# A minibinder for a nucleotidyltransferase domain from Adlercreutzia

Target sequence: MIDAITDAVPTDSIYIFGSYARREERPSSDVDIMVVTENDDERPIRYATTASTSISRLMYDAGLDYDLLARFRDDYQDRKTRRTTVDYAIANEGVKIYG

Starting minibinder: NEESRLIGLTFDPDTGTFTIRSSPEAGYERRISFLSELARVLDEDPDISDEEFLRRAEEIRDRILSQ

Predicted starting complex, target first:
Amino acid sequence: MIDAITDAVPTDSIYIFGSYARREERPSSDVDIMVVTENDDERPIRYATTASTSISRLMYDAGLDYDLLARFRDDYQDRKTRRTTVDYAIANEGVKIYG
Amino acid sequence: NEESRLIGLTFDPDTGTFTIRSSPEAGYERRISFLSELARVLDEDPDISDEEFLRRAEEIRDRILSQ
Repeated sequence: MIDAITDAVPTDSIYIFGSYARREERPSSDVDIMVVTENDDERPIRYATTASTSISRLMYDAGLDYDLLARFRDDYQDRKTRRTTVDYAIANEGVKIYG
Repeated sequence: NEESRLIGLTFDPDTGTFTIRSSPEAGYERRISFLSELARVLDEDPDISDEEFLRRAEEIRDRILSQ
């Protein structure tokens, strides 16, 4: 998973979050993935689409549901300081698996 | 809704964030088709609004899942 995303998207860091990160996952639980990208002029949804494509075979073969979102590095750094954001939750409860 | 659990795109207006949802229950081919069509929409209209992109994604999902 990590190599696929980093090969396809200009990746700063990757986090797993939600129930999987809290080790509360059940057989039907999703894997929640945040891809923090380098800053550029592209739209984050383009990177989320590309990253999702890059891992689709692996997640299919593993039988795992996933939710994936992407955020520019500077946006993540700014938002993670605000208590009401998903970025804050990731910074406090997530597991950094790359970067 | 049950169809959005298989494949789809959700939007959080409070954070301006899209999240891509994919389940193996949709099958590999339908998941790739969905993602490919999203990429095509962005290629055709790079400045598409968030609301219109979400609407297009829902149309794509419904069409793919009806097949």

The target is a nucleotidyltransferase domain-containing protein from an uncultured Adlercreutzia species. Its binding site combines a helical face, running from Ile45 to Tyr60, with an exposed strand edge that begins at Asp65. Arg43, Arg46, Arg71 and Arg79 supply positive charge around it.

The 67-residue binder pairs its second strand with that edge, through backbone hydrogen bonds from Ile20 and Ser22 to the target's Leu68 and Tyr66. Its second helix lies against the helical face. All structures and binding effects described here come from computation, and none has been measured. Each round mutates the working design, the best so far, and is compared with it.

## Round 1: D47E

With D47E, the design is predicted to bind about as well as before. Both the old aspartate and the longer glutamate in this binder loop only graze the target's Arg43. The added reach produces no salt bridge, and Asp47 stays.

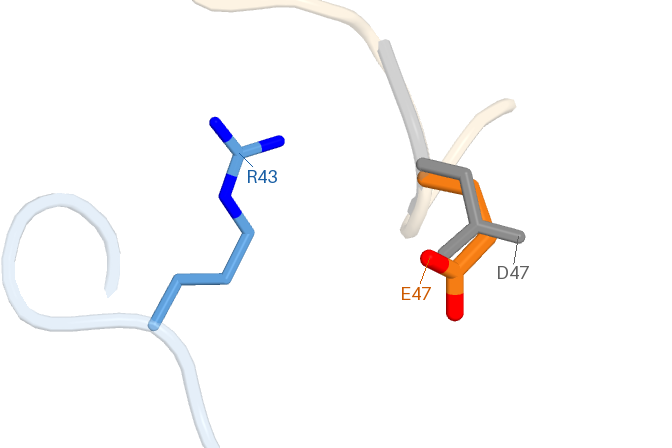
D47E near target Arg43, with the old side chain in gray, the new one in orange and the target in blue. Here and below, any dashes link polar atoms that lie close in one sampled model; only those that persist from model to model count as bonds in the text.

## Round 2: I32N

I32N leaves predicted binding essentially unchanged. Ile32, in the binder's second helix, brushes the target's Thr53 and Ser56, whereas asparagine hydrogen-bonds to Ser56. A bond at the rim may be worth little more than the bonds to water it replaces. The mutation is not kept.

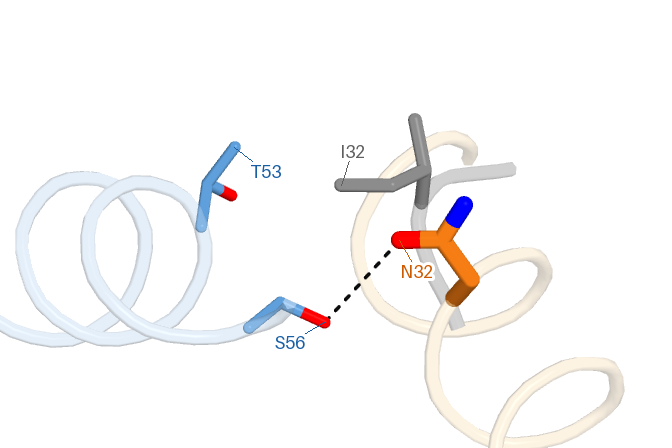
I32N beside target Thr53 and Ser56.

## Round 3: P24A

The P24A variant is predicted to bind better. In the loop after the binder's second strand, proline rests against the target's Gly63, Leu64 and Asp65. Alanine retains the Gly63 contact and adds a backbone hydrogen bond to Asp65. Proline has no amide hydrogen to donate, so freeing this backbone group plausibly explains the gain. Ala24 enters the working design.

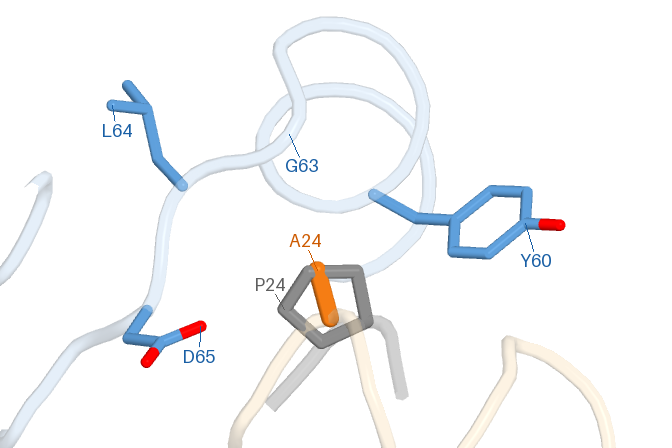
P24A with target Tyr60, Gly63, Leu64 and Asp65.

## Round 4: F18M, E25H and A39Q

Together, F18M, E25H and A39Q are predicted to bind worse. The binder's Met18 lies against target Ile45 as phenylalanine did, and His25 makes only a glancing contact with target Asp65. In the second helix, Gln39 reaches beyond alanine to hydrogen-bond with the target's Arg46 and Thr50. These added contacts do not explain the decline, and all three mutations are dropped.

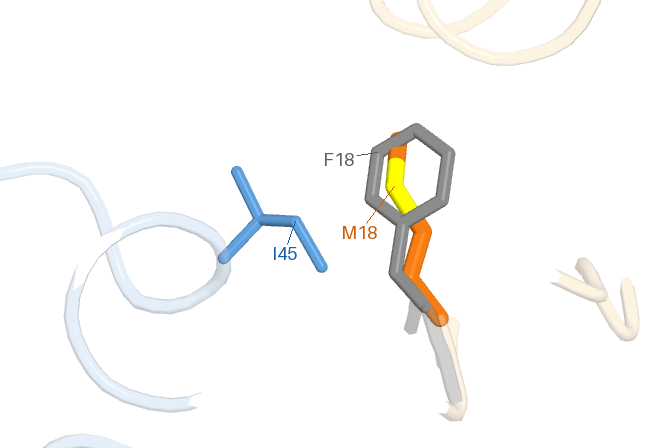
F18M next to target Ile45.

## Round 5: S49R

Predicted binding holds level with S49R. The binder's loop serine hardly reaches target Arg43, and arginine finds no lasting partner, probably because the position is largely exposed to solvent. Ser49 remains.

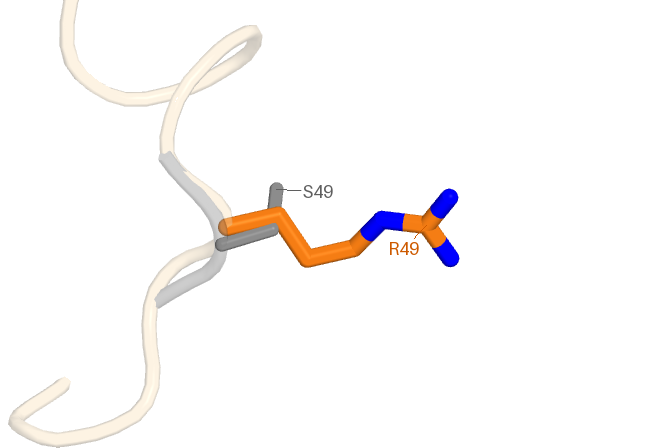
S49R, with no target residue close enough to be drawn.

## Round 6: T19V, I20V and D47T

A variant carrying T19V, I20V and D47T is predicted to bind worse. On the binder's strand, Ile20 fits against the target's Ile45, Ala48, Thr49 and Ser52. Valine, one carbon smaller, preserves the backbone pairing but loses Ile45 and Thr49. Binder Val19 adds contact with target Leu69, while Thr47 remains peripheral. Poorer filling at position 20 is a plausible cause, though it is not tested alone. The working design stands.

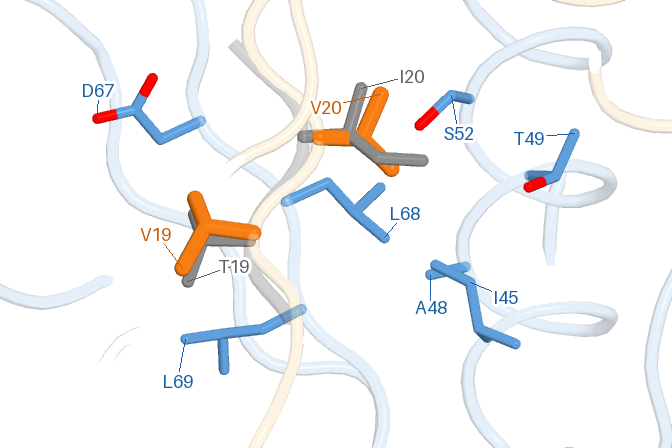
I20V and T19V among target Ile45, Ala48, Thr49, Ser52, Asp67, Leu68 and Leu69.

## Round 7: I20D, I32V and D47I

The combination of I20D, I32V and D47I is predicted to bind far worse, and is rejected. No reliable bound arrangement emerges, so the new contacts are unknown. The binder's Ile32 had rested on target Ser56, and Asp47 was marginal. The likeliest culprit is Asp20, which would bury a charge where isoleucine packs between the target's helix and strand.

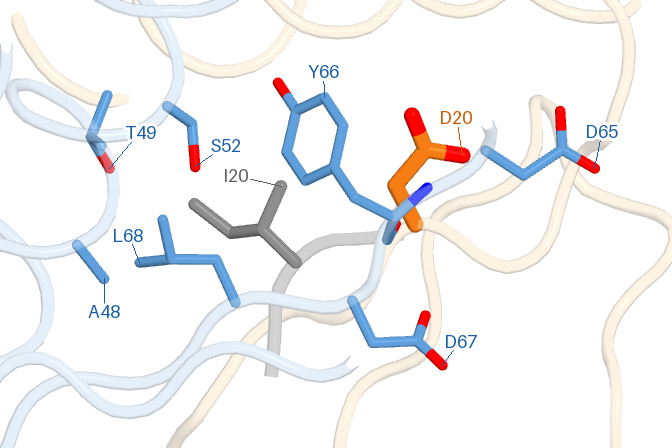
I20D laid onto the earlier design's pose, near target Ala48, Thr49, Ser52 and Asp65 through Leu68.

## Round 8: T19L, S23E and A24F

After T19L, S23E and A24F, the design is predicted to bind worse. The binder's Ser23 hydrogen-bonds to target Asp65, but glutamate puts negative charge close to both that residue and target Asp30. Repulsion may therefore outweigh the contact that binder Phe24 gains with target Tyr60. Leu19 meets the target's Asp67 just as threonine did. None is retained.

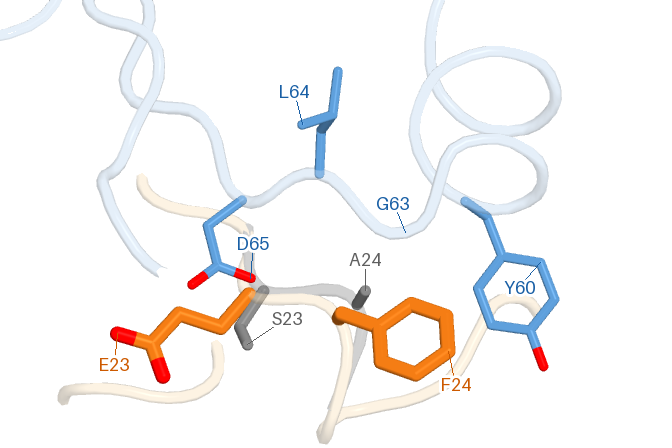
A24F and S23E beside target Tyr60, Gly63, Leu64 and Asp65.

## Round 9: Y28R, L42A and I48V

Y28R, L42A and I48V give a design that is predicted to bind far worse. It has no dependable pose and is set aside. In the working design, Tyr28 covers the target's Ser56, Arg57 and Tyr60, while Leu42 covers its Ile45 and Arg46. Replacing both may loosen the binder's helix at each end. Binder Ile48 bonds to target Arg43 through its backbone, which valine could in principle also do.

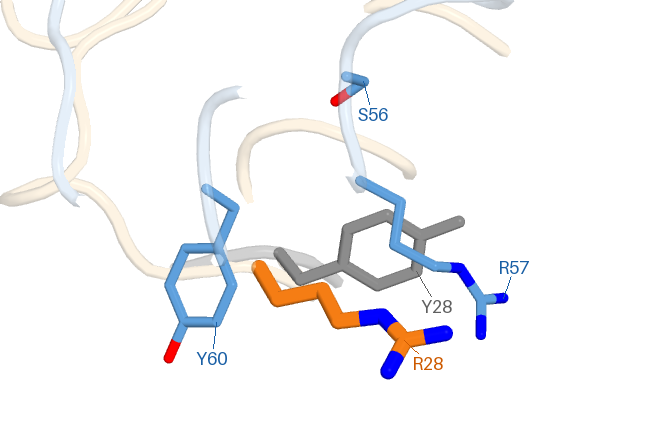
Y28R with target Ser56, Arg57 and Tyr60.

## Round 10: T17D, I20K and A24R

With T17D, I20K and A24R, the binder is predicted to bind far worse. Again the complex cannot be modelled with confidence. The mutations replace Thr17, which hydrogen-bonds to target Arg71, the well-enclosed Ile20, and Ala24 beside target Gly63. As in round 7, a charge at position 20 is a natural suspect, but its companions may contribute. All are discarded.

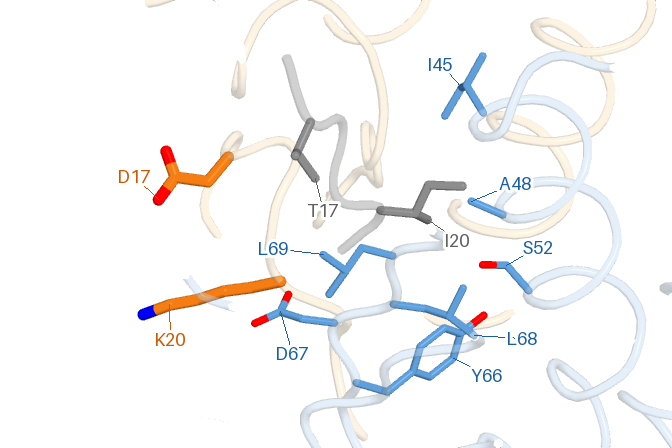
I20K and T17D laid onto the earlier design's pose, near target Ile45, Ala48, Ser52 and Tyr66 through Leu69.

## Round 11: F18P

On its own, F18P is predicted to bind worse. Proline still touches target Ile45, but the binder's Ile20 loses that contact, and its Thr15 loses a backbone hydrogen bond to target Arg79. Proline's constrained backbone may reshape the loop in a way these neighbors accommodate poorly. The working design keeps Phe18.

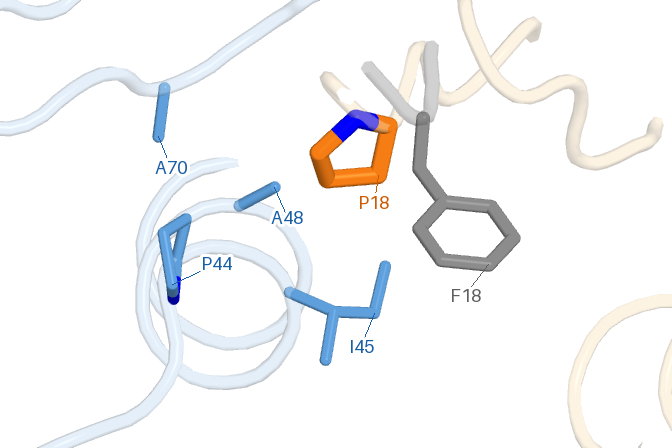
F18P with target Pro44, Ile45, Ala48 and Ala70.

## Round 12: D14A, S22I and A39D

D14A, S22I and A39D yield a design predicted to bind better. Where the binder's Ala39 scarcely touched the target, aspartate forms a salt bridge with Arg46 and a hydrogen bond to Thr49. Binder Ile22 keeps serine's backbone pairing and packing with target Tyr66, and its branched side chain suits a strand. Ala14 gives up a faint contact with target Arg79, and binder Ser23 loses its bond to target Asp65. The salt bridge is an appealing explanation, but no mutation is isolated. All three are carried forward.

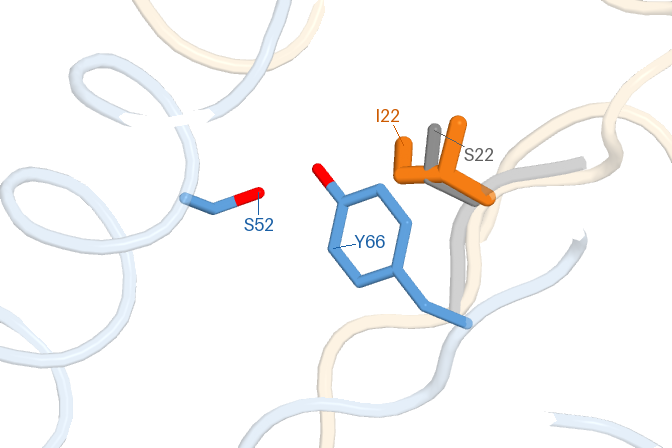
S22I beside target Ser52 and Tyr66.

## Round 13: T15S and F18P

Introduced together, T15S and F18P are predicted to bind better. The binder's Thr15 made a backbone hydrogen bond to target Arg79, and Ser15 bonds this way to both Arg71 and Arg79. Binder Ala14 now packs against the target's Thr85, bonds to Arg79 and pairs backbones with Val86. In exchange, Pro18 only skims target Ile45, and binder Thr17 loses its bond to Arg71.

Proline was unfavorable in round 11, so its effect appears to depend on context. The smaller residues at 14 and 15 may let the loop settle against the target, although T15S could also supply the gain itself. Both mutations join the working design.

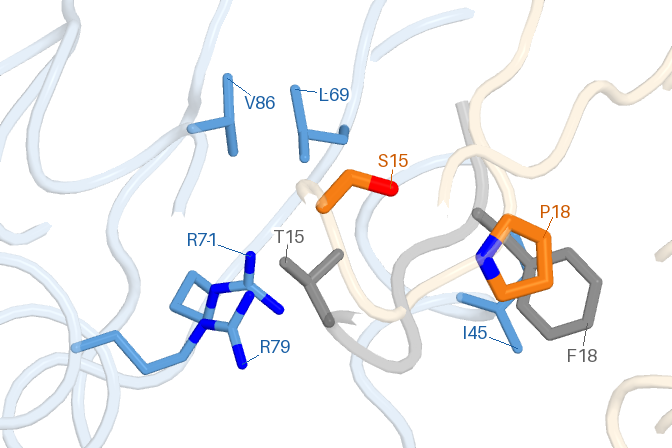
T15S and F18P, with the old binder laid onto the new pose, near target Ile45, Leu69, Arg71, Arg79 and Val86.

## Round 14: E25A, R31I and S49P

E25A, R31I and S49P make no appreciable difference to predicted binding. The binder's Arg31 lies against target Tyr60, which isoleucine only brushes, while Ala24 picks up contact with that ring. Binder positions 25 and 49 offer little or no contact in either form. The small shifts may cancel, and the set is not adopted.

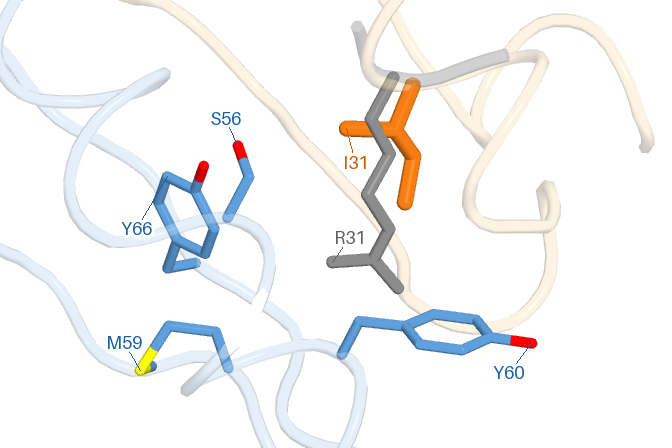
R31I near target Ser56, Met59, Tyr60 and Tyr66.

## Round 15: Y28R, L35V and I48K

The variant with Y28R, L35V and I48K is predicted to bind far worse. Binder Arg28 still reaches target Tyr60, but loses tyrosine's packing on Ser56 and Arg57 and brings like charge close to the latter. Leu35 spans the target's Thr49, Ser52 and Thr53, whereas valine reaches only Thr53. Binder Lys48 retains the backbone bond to target Arg43. Repulsion and thinner packing along the helix probably combine, and the set is rejected.

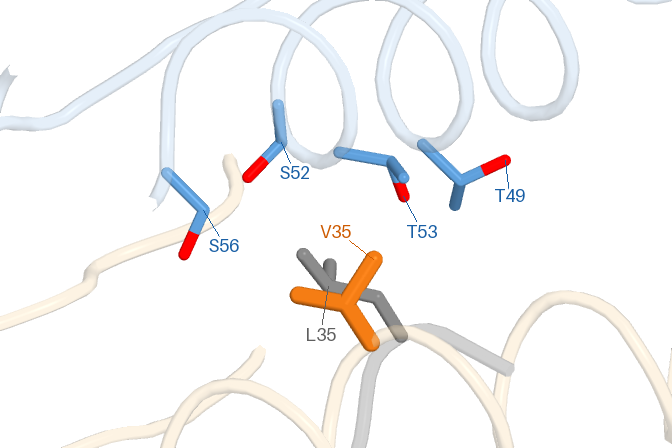
L35V facing target Thr49, Ser52, Thr53 and Ser56.

## Round 16: R31W, I32N and D43R

R31W, I32N and D43R leave the design predicted to bind far worse. Binder Trp31 extends arginine's contact with target Tyr60 to Ser56, Met59 and Tyr66, while Asn32, neutral in round 2, makes no lasting contact. D43R removes the binder's salt bridge to target Arg46 and puts a positive charge in its place. That reversal may dominate, though the bulky tryptophan cannot be cleared. None is kept.

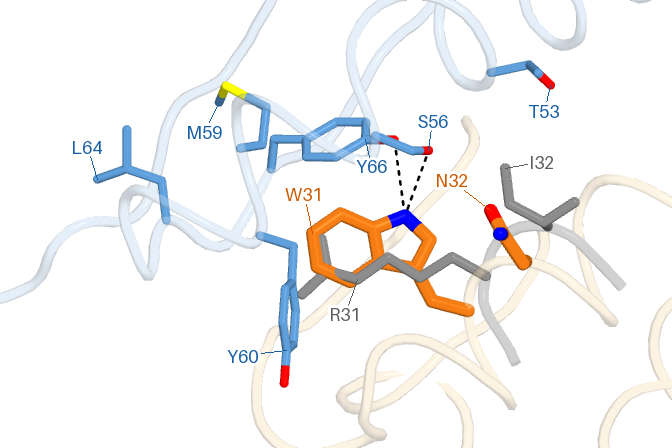
R31W and I32N with target Thr53, Ser56, Met59, Tyr60, Leu64 and Tyr66.

## Round 17: E25A

Taken alone, E25A is predicted to bind much like the working design. Neither side chain at this binder loop position engages the target steadily, consistent with round 14. Glu25 stays.

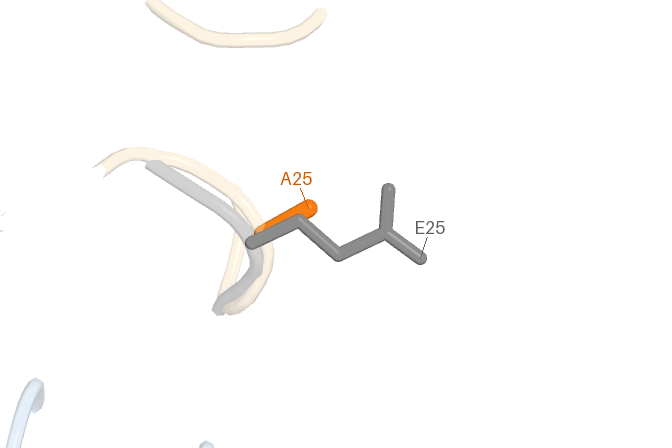
E25A, with no target residue within drawing range.

## Round 18: I32R and D50P

Paired, I32R and D50P are predicted to bind far worse. Binder Arg32 loses isoleucine's slight contacts with target Thr53 and Ser56. In the binder's third helix, Pro50 gives up aspartate's salt bridge to target Arg43. That loss is the more evident cause, although proline may also alter the helix and Arg32 is not tested separately. Both are dropped.

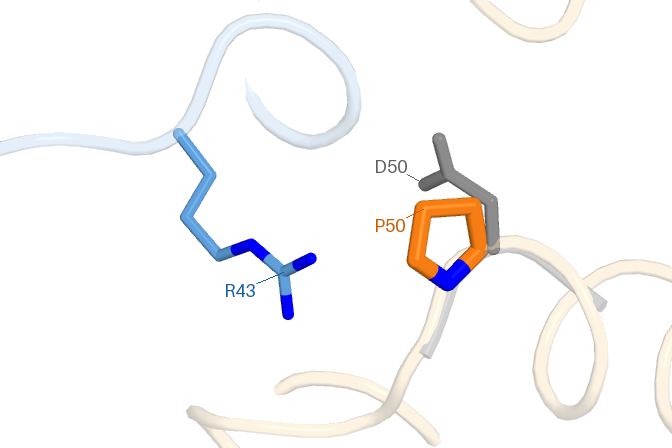
D50P beside target Arg43.

## The final design

The best design is that of round 13, carrying D14A, T15S, F18P, S22I, P24A and A39D. It is predicted to bind far better than the starting minibinder, with a confidently modelled interface.

Final sequence: NEESRLIGLTFDPASGTPTIRISAEAGYERRISFLSELDRVLDEDPDISDEEFLRRAEEIRDRILSQ

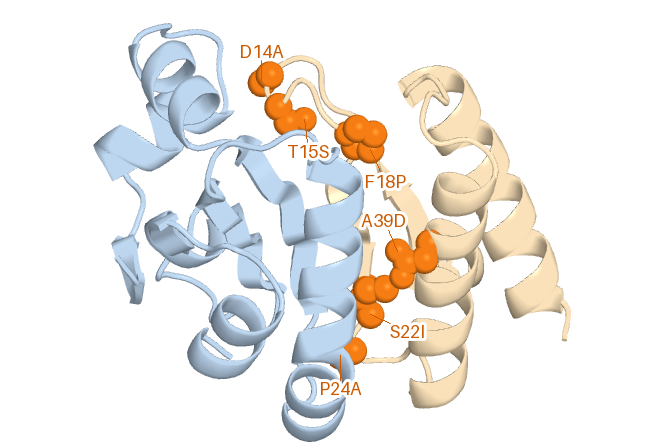
The final complex, with the target in pale blue, the binder in pale orange and side chains that differ from the start as orange spheres.

## What the target wants from a binder

The predictions favor a binder strand paired with the target's Tyr66 and Leu68, with isoleucine at position 20 filling the space beside Ala48, Thr49 and Ser52. Every variant with a smaller or charged residue there does worse. Beyond the strand, alanine at 24 leaves the backbone free to bond with target Asp65, while acid at 23 risks repulsion. Ahead of it, small residues at 14 and 15 accompany backbone bonds to the target's Arg71, Arg79 and Val86. Proline at 18 is favored only in that setting.

Along the binder's helix, the predictions favor aromatic Tyr28 and full-sized hydrophobic side chains at Leu35 and Leu42. They also favor acids facing the target's arginines: Asp39 and Asp43 for Arg46, and Asp50 for Arg43. Positive charge at 28 or 43 is best avoided. Most of these preferences are inferred from grouped mutations. Binder positions 25, 32, 47 and 49 each tolerate a single substitution without predicted gain, and extra contacts alone do not guarantee better predicted binding.